Researcher: The target is 7,8-dihydroneopterin aldolase from Bacteroidota.

Target sequence: MKGVVKIKNMRVYAFHGCLKEESKIGGDYLVNLRAYCNLAAAAETDSLEETANYTQLAKIITKEMATKSKLLESVAKRIINSCLKDVKVVERVVVEISKINPPINADVEAVMVLLEGRRS

Starting minibinder: GLSKKELEKKKKNELYSIMIRQRKLNIKRFLKRKNVDFGEYSVKHKYILLDYVQADPDASPAVKKQVDETRELLKKVKPELKKLRKEQQ

Predicted starting complex, target first:
């Protein structure tokens, strides 16, 4: 039995980036996460309502976004790895991190990275 | 040429200008479209940048003028956000 737990448009203020003032001032980020879960064991126990703990997933995002990184890829990798390590039913994670109002000389609303990781 | 300190100050002010311009574009898009892209619109977070730059003695007069202009644009945002919240109820 397969299921997906999604976190949609989680707003985080964080201090990522390669530019000195970027890391001091901070900026707005959006995090989108999909956790692909194996629910077979939970379906055989009386704990279906707690199969994918989205509160735990959100806490992981908050923690990893609070740790400064130069590259969003590094943050995304940490989020994926922590989800796979700490949330046993999760088999695959897709995370998208968007930097809003990025400090580039172009008319863009955001820049973003999308990463995927699997348990094996 | 410029000393190391003068070069760093110039580079900082160029970055400040880009960062403020991005906030100004975001505010103008909101005021034109009357909707919120990427979820919620945060006026508070825009003031973090503006207050930081205004407090920096190395910020040039041109950059501080951009701060003032952006603060004026932000004053227009509050009533529009209030309207949007009512429409969503």
């Amino acid at each position: 039995m397969k299921g997906v737990v999604k976190i949609k448009n989680m707003r985080v203020y964080a201090f990522h980036g390669c530019l000195k003032e970027e890391s001091k001032i901070g900026g707005d980020y959006l995090v989108n996460l999909r956790a692909y879960c194996n629910l077979a064991a939970a379906a055989e126990t009386d704990s279906l309502e707690e199969t994918a703990n989205y509160t735990q997933l959100a806490k992981i995002i908050t923690k990893e976004m609070a740790t400064k990184s130069k590259l969003l890829e590094s943050v995304a990798k940490r989020i994926i790895n922590s989800c796979l390590k700490d949330v046993k039913v999760v088999e695959r994670v897709v995370v998208e991190i968007s930097k809003i109002n990025p400090p580039i000389n172009a008319d863009v609303e955001a820049v973003m990275v999308l990463l995927e990781g699997r348990r094996s | 040429g410029l000393s190391k300190k003068e070069l760093e100050k110039k580079k900082k002010n160029e970055l400040y200008s880009i960062m403020i311009r991005q906030r100004k574009l975001n505010i103008k898009r909101f005021l034109k479209r009357k909707n919120v892209d990427f979820g919620e619109y945060s006026v508070k977070h825009k003031y973090i940048l503006l207050d930081y730059v205004q407090a920096d003695p190395d910020a040039s007069p041109a950059v501080k003028k951009q701060v003032d202009e952006t603060r004026e644009l932000l004053k227009k945002v509050k009533p529009e956000l209030k309207k949007l919240r009512k429409e969503q109820q």

Modeller: Every structure and outcome here is computed; none comes from measurement.

Researcher: Does the binder do better or worse with Leu15Thr/Ile27Leu/Tyr41Phe?

Modeller: Better; predicted binding improves, and this becomes the parent. In the first helix, the smaller, polar Thr15 gives up target Leu19 but keeps Glu21, which binder Tyr16 now also meets. Positions 27 and 41 make no lasting contact here, and no replacement can be credited alone.

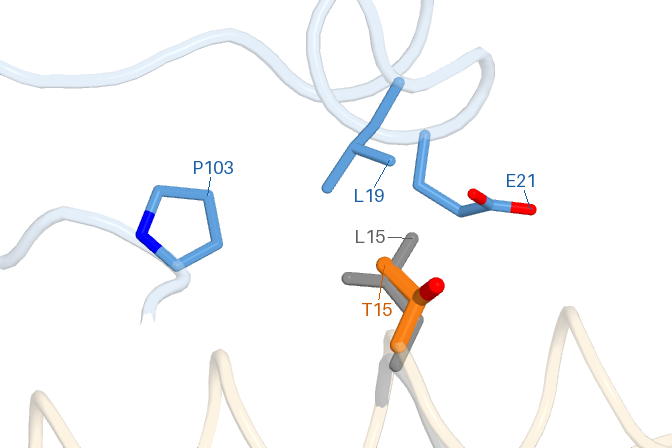
Leu15Thr near target Leu19, Glu21 and Pro103, with the old side chain gray, the new orange and the target blue. Dashes in these pictures mark polar contacts in a single prediction; the description keeps to bonds found in a majority of the models.

Researcher: In which direction does Phe38Leu/Asp58Glu/Gln66Ala push binding?

Modeller: Nowhere much, as predicted, so the parent stays. Position 38, in the second helix, trades glancing contact with target Leu30 and Glu109 for a brush with Arg11. The other replacements lie off the interface.

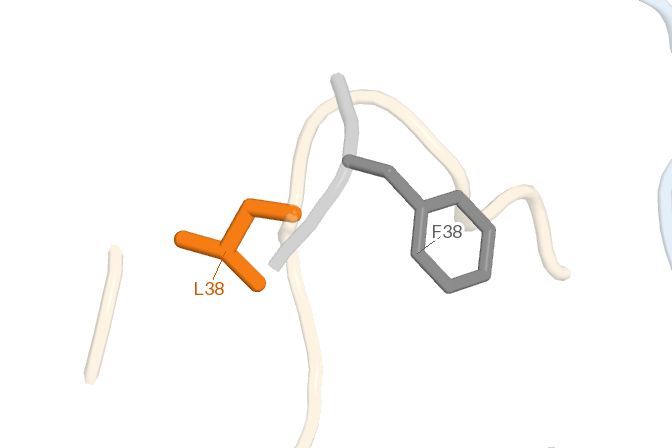
Phe38Leu, with the old binder laid onto the new pose.

Researcher: Is Lys12Asn/Gln22Ile/Leu49Trp bad news for binding?

Modeller: Yes, it is predicted to be far worse, with no reliable pose. Isoleucine cannot reproduce binder Gln22's hydrogen bonds to the target backbone at Ile104 and Ala106. The other replacements alter side chains resting on target Glu21 and Ile25, so the blame may be shared.

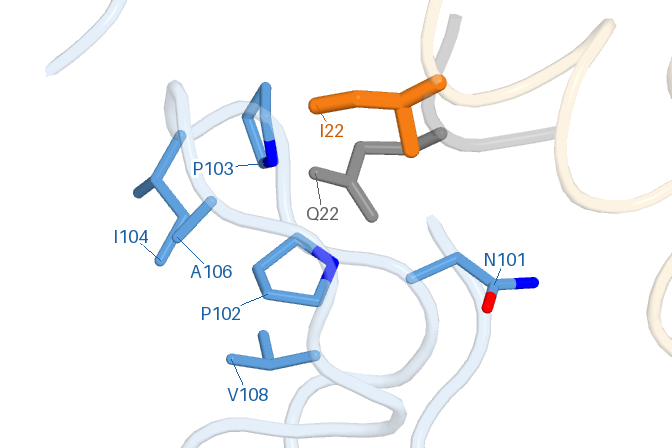
Gln22Ile near target Asn101, Ile104 and Ala106.

Researcher: Any penalty from Arg23Val/Arg29Asn/Lys46Asp?

Modeller: Yes, a large predicted one. Val23 loses arginine's hydrogen bond to the backbone of target Asn101, and Asn29 reduces the salt bridge with target Asp107 to a hydrogen bond. Position 46 still only grazes the target. Removing positive charge probably suits this acidic surface poorly.

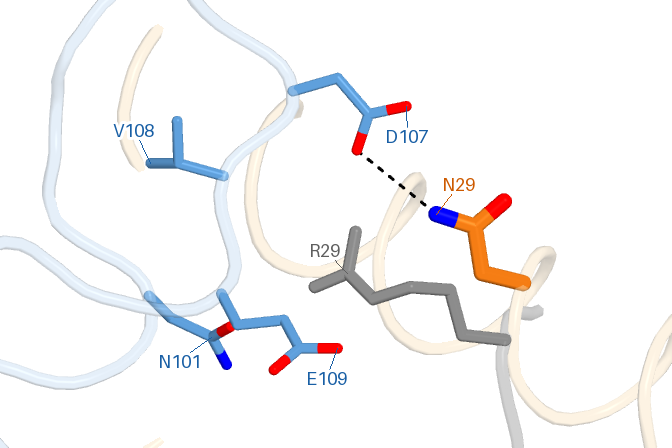
Arg29Asn near target Asp107 and Glu109.

Researcher: Would Gln22His/Phe38Ile/His45Ile be preferred over the parent?

Modeller: No, the parent is predicted to bind far better. His22 still bonds to the target backbone, with Pro102 replacing Ala106, while Ile38 makes no stable contact. Ile45 lies against target Asp28 without histidine's hydrogen bond, perhaps leaving that carboxylate unsatisfied.

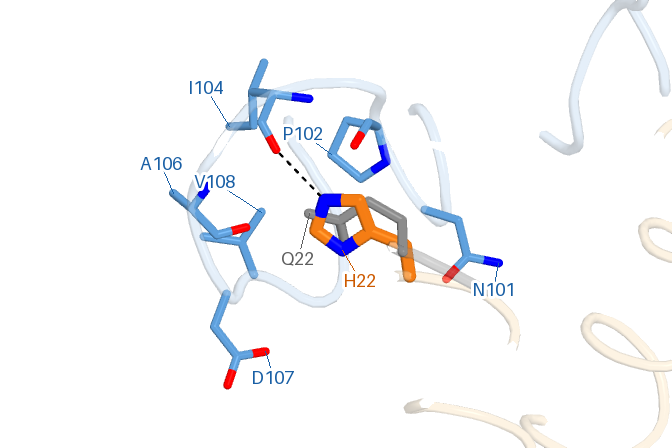
Gln22His near target Pro102, Ile104 and Ala106.

Researcher: Say we introduce Thr15Leu/Gln22Ser/Leu25Lys. Gain, loss or no real change?

Modeller: A large predicted loss, without a dependable pose. Serine may be too short to reach the target backbone as glutamine does. Lys25 might seem suited to neighbouring target Asp107, but its own effect cannot be separated.

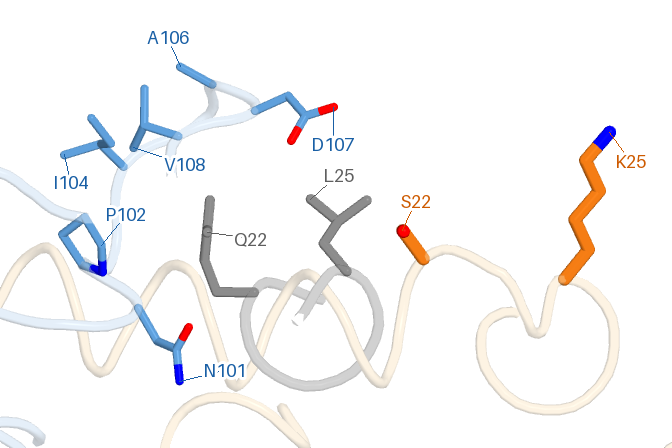
Gln22Ser/Leu25Lys laid onto the parent's pose, near target Ile104, Ala106 and Asp107.

Researcher: I'm considering ordering Thr15Leu/Leu27Ile/Glu72Lys. Better or worse than the parent?

Modeller: Far worse in the prediction. Leu15 regains target Leu19, but the binder shifts and its Tyr16 leaves target Glu21. Positions 27 and 72 have no persistent contacts, so the cause remains unclear.

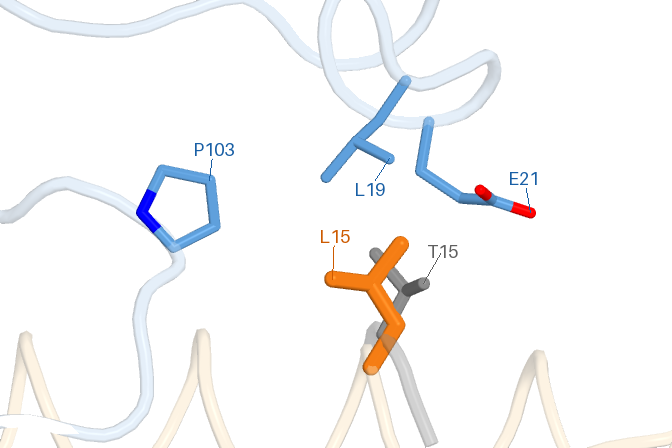
Thr15Leu near target Leu19 and Glu21.

Researcher: Which way does Met19Ser/Arg21Gln/Leu25Pro push binding?

Modeller: Sharply downward in the model, which finds no trustworthy pose. In the parent, Met19 covers target Ile25 and Arg21 hydrogen-bonds to target Asn105. Shorter side chains may miss those partners, and proline probably disrupts the first helix.

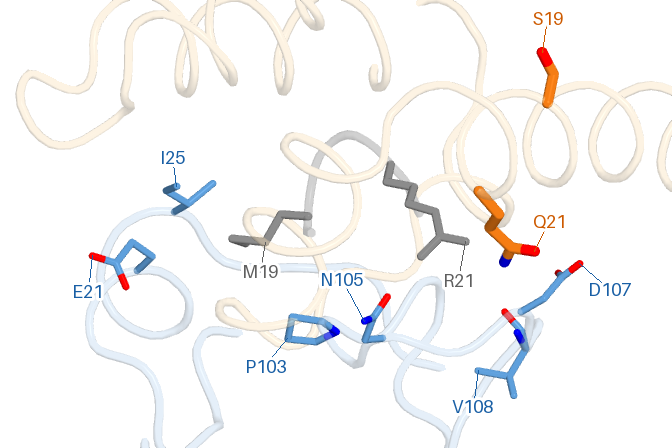
Met19Ser/Arg21Gln laid onto the parent's pose, near target Ile25 and Asn105.

Researcher: Is Met19Ala/Phe38Ile/Tyr52Phe bad news?

Modeller: Yes, predicted binding falls steeply and the pose is uncertain. Binder Met19 and Tyr52 both lean on target Ile25 in the parent. Phenylalanine keeps the ring, whereas alanine removes most of methionine's hydrophobic reach, a plausible but unproven cause.

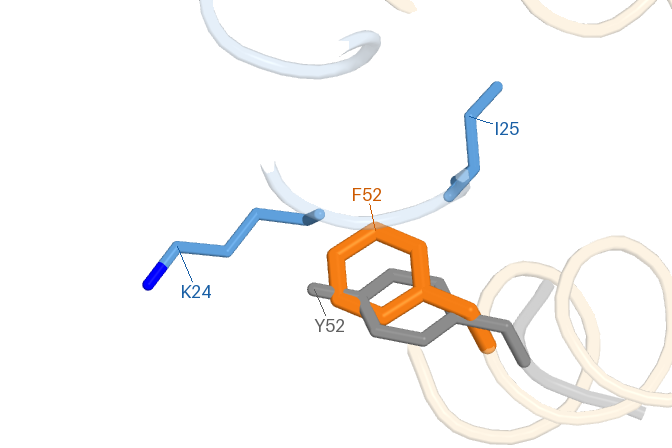
Tyr52Phe near target Lys24 and Ile25.

Researcher: Any penalty from Thr15Leu/Lys46Phe/Ile48Pro?

Modeller: None predicted, and no bonus, so the parent stays. Leu15 again reaches target Leu19 while binder Tyr16 loses target Glu21, so that exchange need not be costly. Phe46 has no steady partner, and Pro48 only skims target Tyr13 and Ile25. New contacts, including a hydrogen bond from binder Asn26 to target Asn101, may compensate.

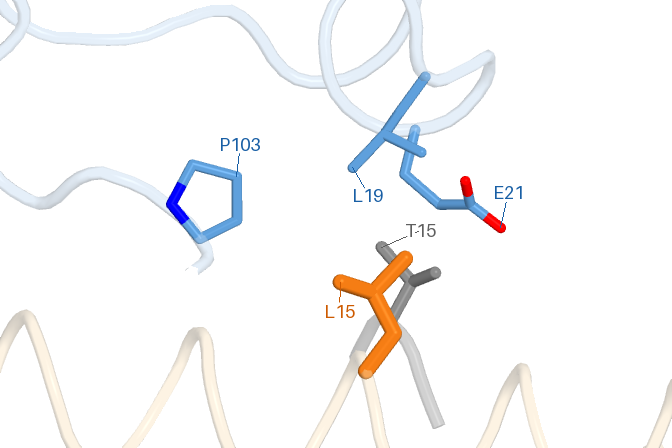
Thr15Leu near target Leu19, Glu21 and Pro103.

Researcher: Would Leu25Val/Asp37Ile/Leu49Phe be preferred?

Modeller: No, the predictions strongly favor the parent. Ile37 removes a negative charge near target Glu109, and Phe49 keeps target Ile25, but Val25 scarcely reaches target Asp107. Binder Met19 also loses its packing and Arg23 its backbone hydrogen bond, which may outweigh any relief from repulsion.

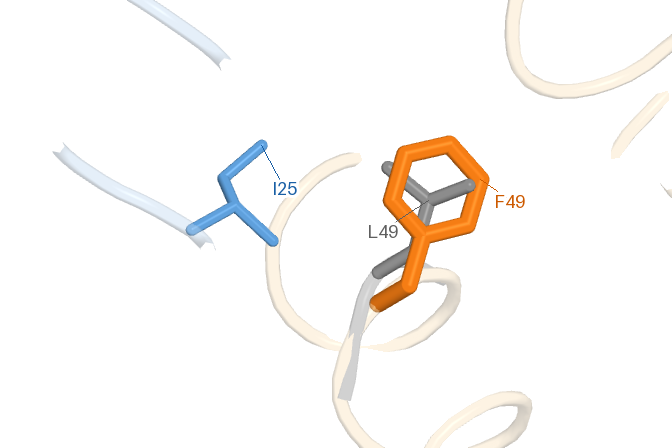
Leu49Phe near target Ile25.

Researcher: Say we make Ile18Thr/Arg29Asn/Tyr52Phe. Gain, loss or neither?

Modeller: A large computed loss, with no settled pose. Threonine offers less hydrophobic surface to target Pro103 and Ile104, and asparagine cannot form a salt bridge with target Asp107. The cost of losing binder Tyr52's hydroxyl remains unknown.

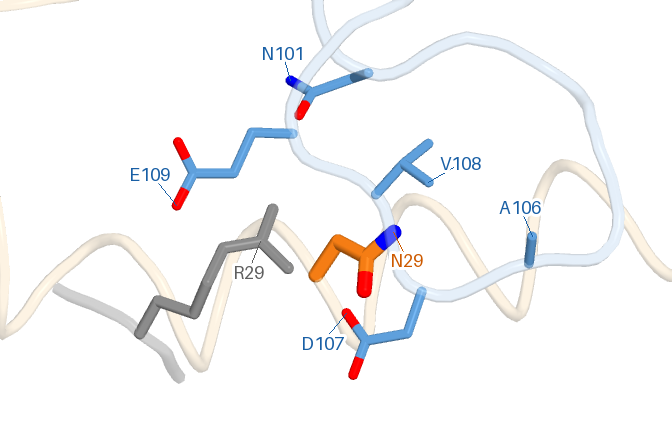
Arg29Asn laid onto the parent's pose, near target Asp107 and Glu109.

Researcher: Does Arg29Lys/Glu40Lys/Leu49Ile bind better or worse?

Modeller: Far worse, by prediction, and its placement is unreliable. Lys40 reverses a charge that pairs with target Arg11, although target Asp28 is also close. Lys29 keeps its charge but lacks arginine's broad hydrogen-bonding tip, and Ile49 reshapes a side chain facing target Ile25. Any of these could contribute.

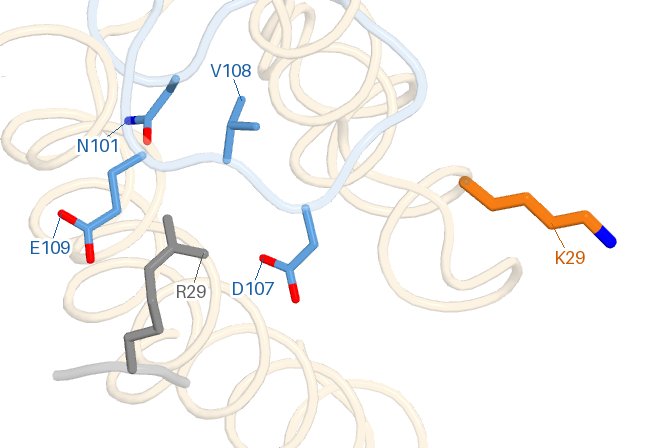
Arg29Lys laid onto the parent's pose, near target Asp107 and Glu109.

Researcher: In which direction does Phe38Leu/Lys46Phe/Lys76Glu push binding?

Modeller: Upward in the prediction, making this the new parent. Leu38 only brushes target Arg11 and Ile100, and the other replacements make no lasting contact. The benefit may be indirect: binder Arg23 switches to a salt bridge with target Asp28, binder Asn26 bonds to target Asn101, and binder Gln22 moves a hydrogen bond from target Ile104 to Pro102.

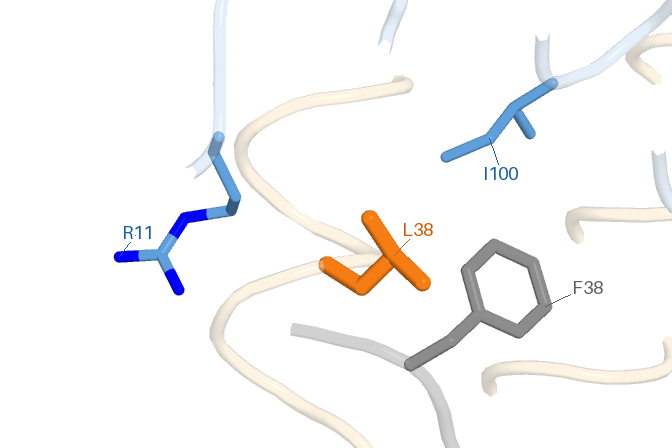
Phe38Leu near target Arg11 and Ile100, with the old binder laid onto the new pose.

Researcher: Is Arg21Lys/Phe30Leu/Ser42Ala bad news?

Modeller: Yes, predicted binding drops. Lys21 loses the hydrogen bond to target Asn105, perhaps through shorter reach, and the faint contacts at binder positions 30 and 42 thin further. Binder Arg23 also loses its salt bridge.

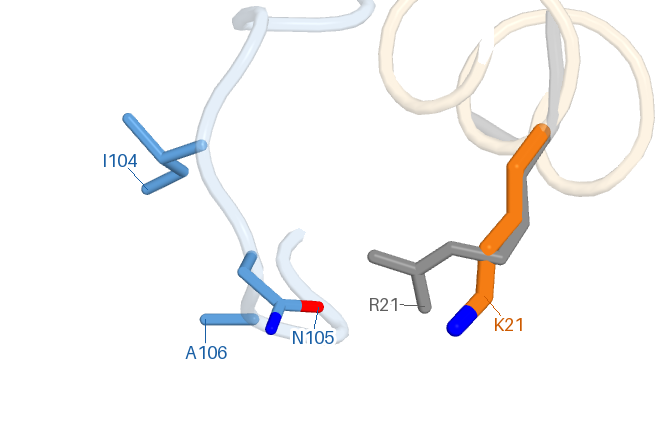
Arg21Lys near target Ile104, Asn105 and Ala106.

Researcher: Any penalty from Arg21Tyr/Phe30Ile/Tyr52Asp?

Modeller: Yes, a heavy one is predicted. Tyr21 loses target Asn105, and Ile30 has no regular partner. Asp52 leaves target Lys24 and puts a charge against the target's hydrophobic Ile25, probably a poor substitute for a ring.

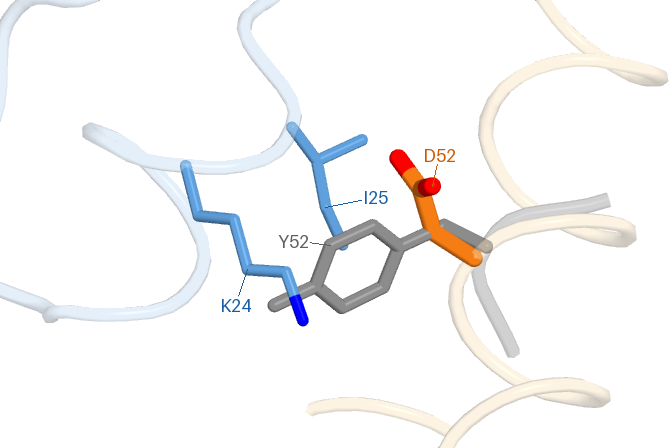
Tyr52Asp near target Lys24 and Ile25.

Researcher: Would Tyr16Trp/Met19Tyr/Phe30Ile be preferred?

Modeller: No, the parent is expected to bind far better, and this design finds no convincing pose. Bulkier rings may not fit where the parent's Tyr16 and Met19 meet the target helix carrying Glu21 and Ile25. Phe30Ile recurs here and could also contribute.

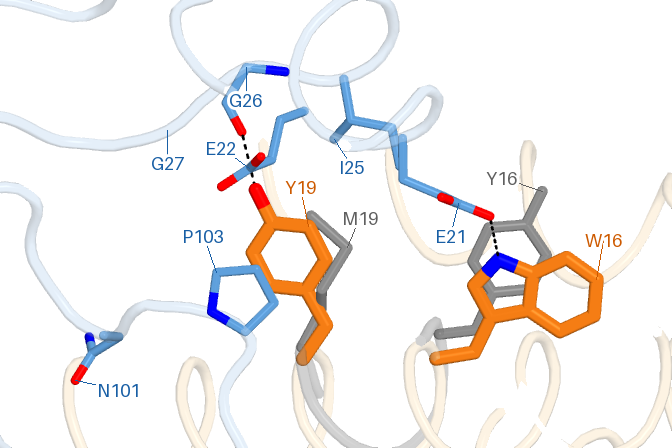
Tyr16Trp/Met19Tyr near target Glu21, Glu22 and Ile25.

Researcher: Say we introduce Tyr16Arg/Arg29Asp/Tyr52Asp. Gain, loss or no real change?

Modeller: A large predicted loss, with a shifted pose. Arg16 loses target Glu21. Asp29 bonds to target Asn101 but leaves Asp107 and Glu109, which probably repel it. Asp52 gains a salt bridge with target Lys24, without rescuing the design.

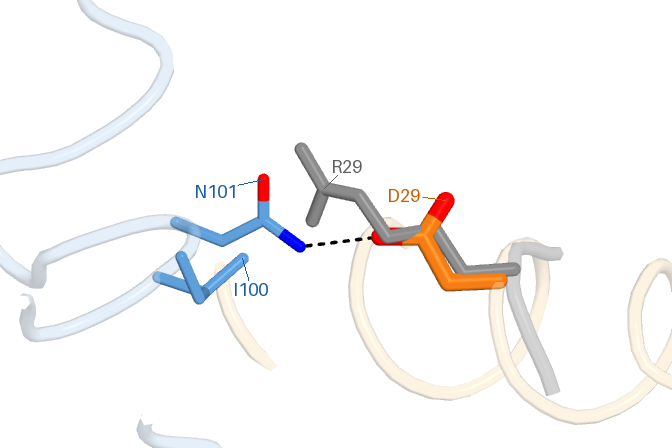
Arg29Asp near target Ile100 and Asn101, with the old binder laid onto the new pose.

Researcher: Which design is best overall?

Modeller: The one combining Leu15Thr/Ile27Leu/Tyr41Phe with Phe38Leu/Lys46Phe/Lys76Glu. It is predicted to bind far better than the start, with a confidently modelled interface in which Phe41 now rests on target Arg11, Val12, Tyr13 and Asp28.

Final sequence: GLSKKELEKKKKNETYSIMIRQRKLNLKRFLKRKNVDLGEFSVKHFYILLDYVQADPDASPAVKKQVDETRELLKEVKPELKKLRKEQQ

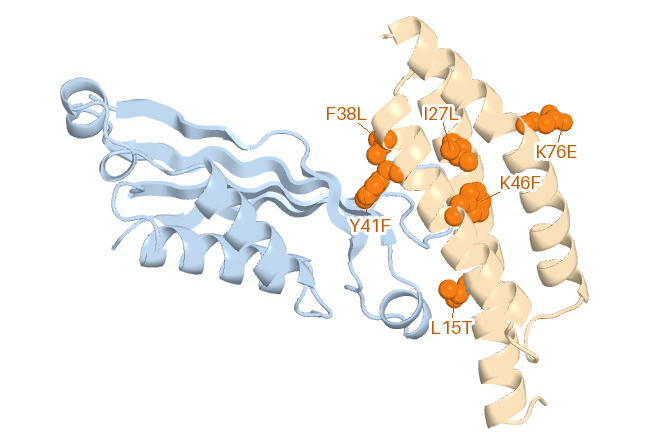
The final complex, with the target pale blue, the binder pale orange and side chains differing from the start as orange spheres.

Researcher: What does this target want from a binder?

Modeller: The predictions favor polar side chains along the first helix, facing the target's loop from Asn101 to Glu109. Binder Gln22 and Asn26 bond to its backbone, Arg21 reaches its Asn105, and binder Arg23, Arg29 and Arg33 pair with target Asp28, Asp107 and Glu109 respectively. On the second helix, His45 hydrogen-bonds to target Asp28.

They also favor fitted hydrophobic packing: binder Ile18 on target Pro103 and Ile104, binder Met19, Leu49 and Tyr52 around target Ile25, and binder Phe41 and Ile48 on target Tyr13. Binder Lys12, Thr15 and Tyr16 surround target Glu21.

Designs that replace Gln22 or the arginines at 21, 23 and 29, reshape Met19 or Leu49, or put aspartate at 52 are disfavored. Because the replacements come in groups, each of those preferences remains an inference.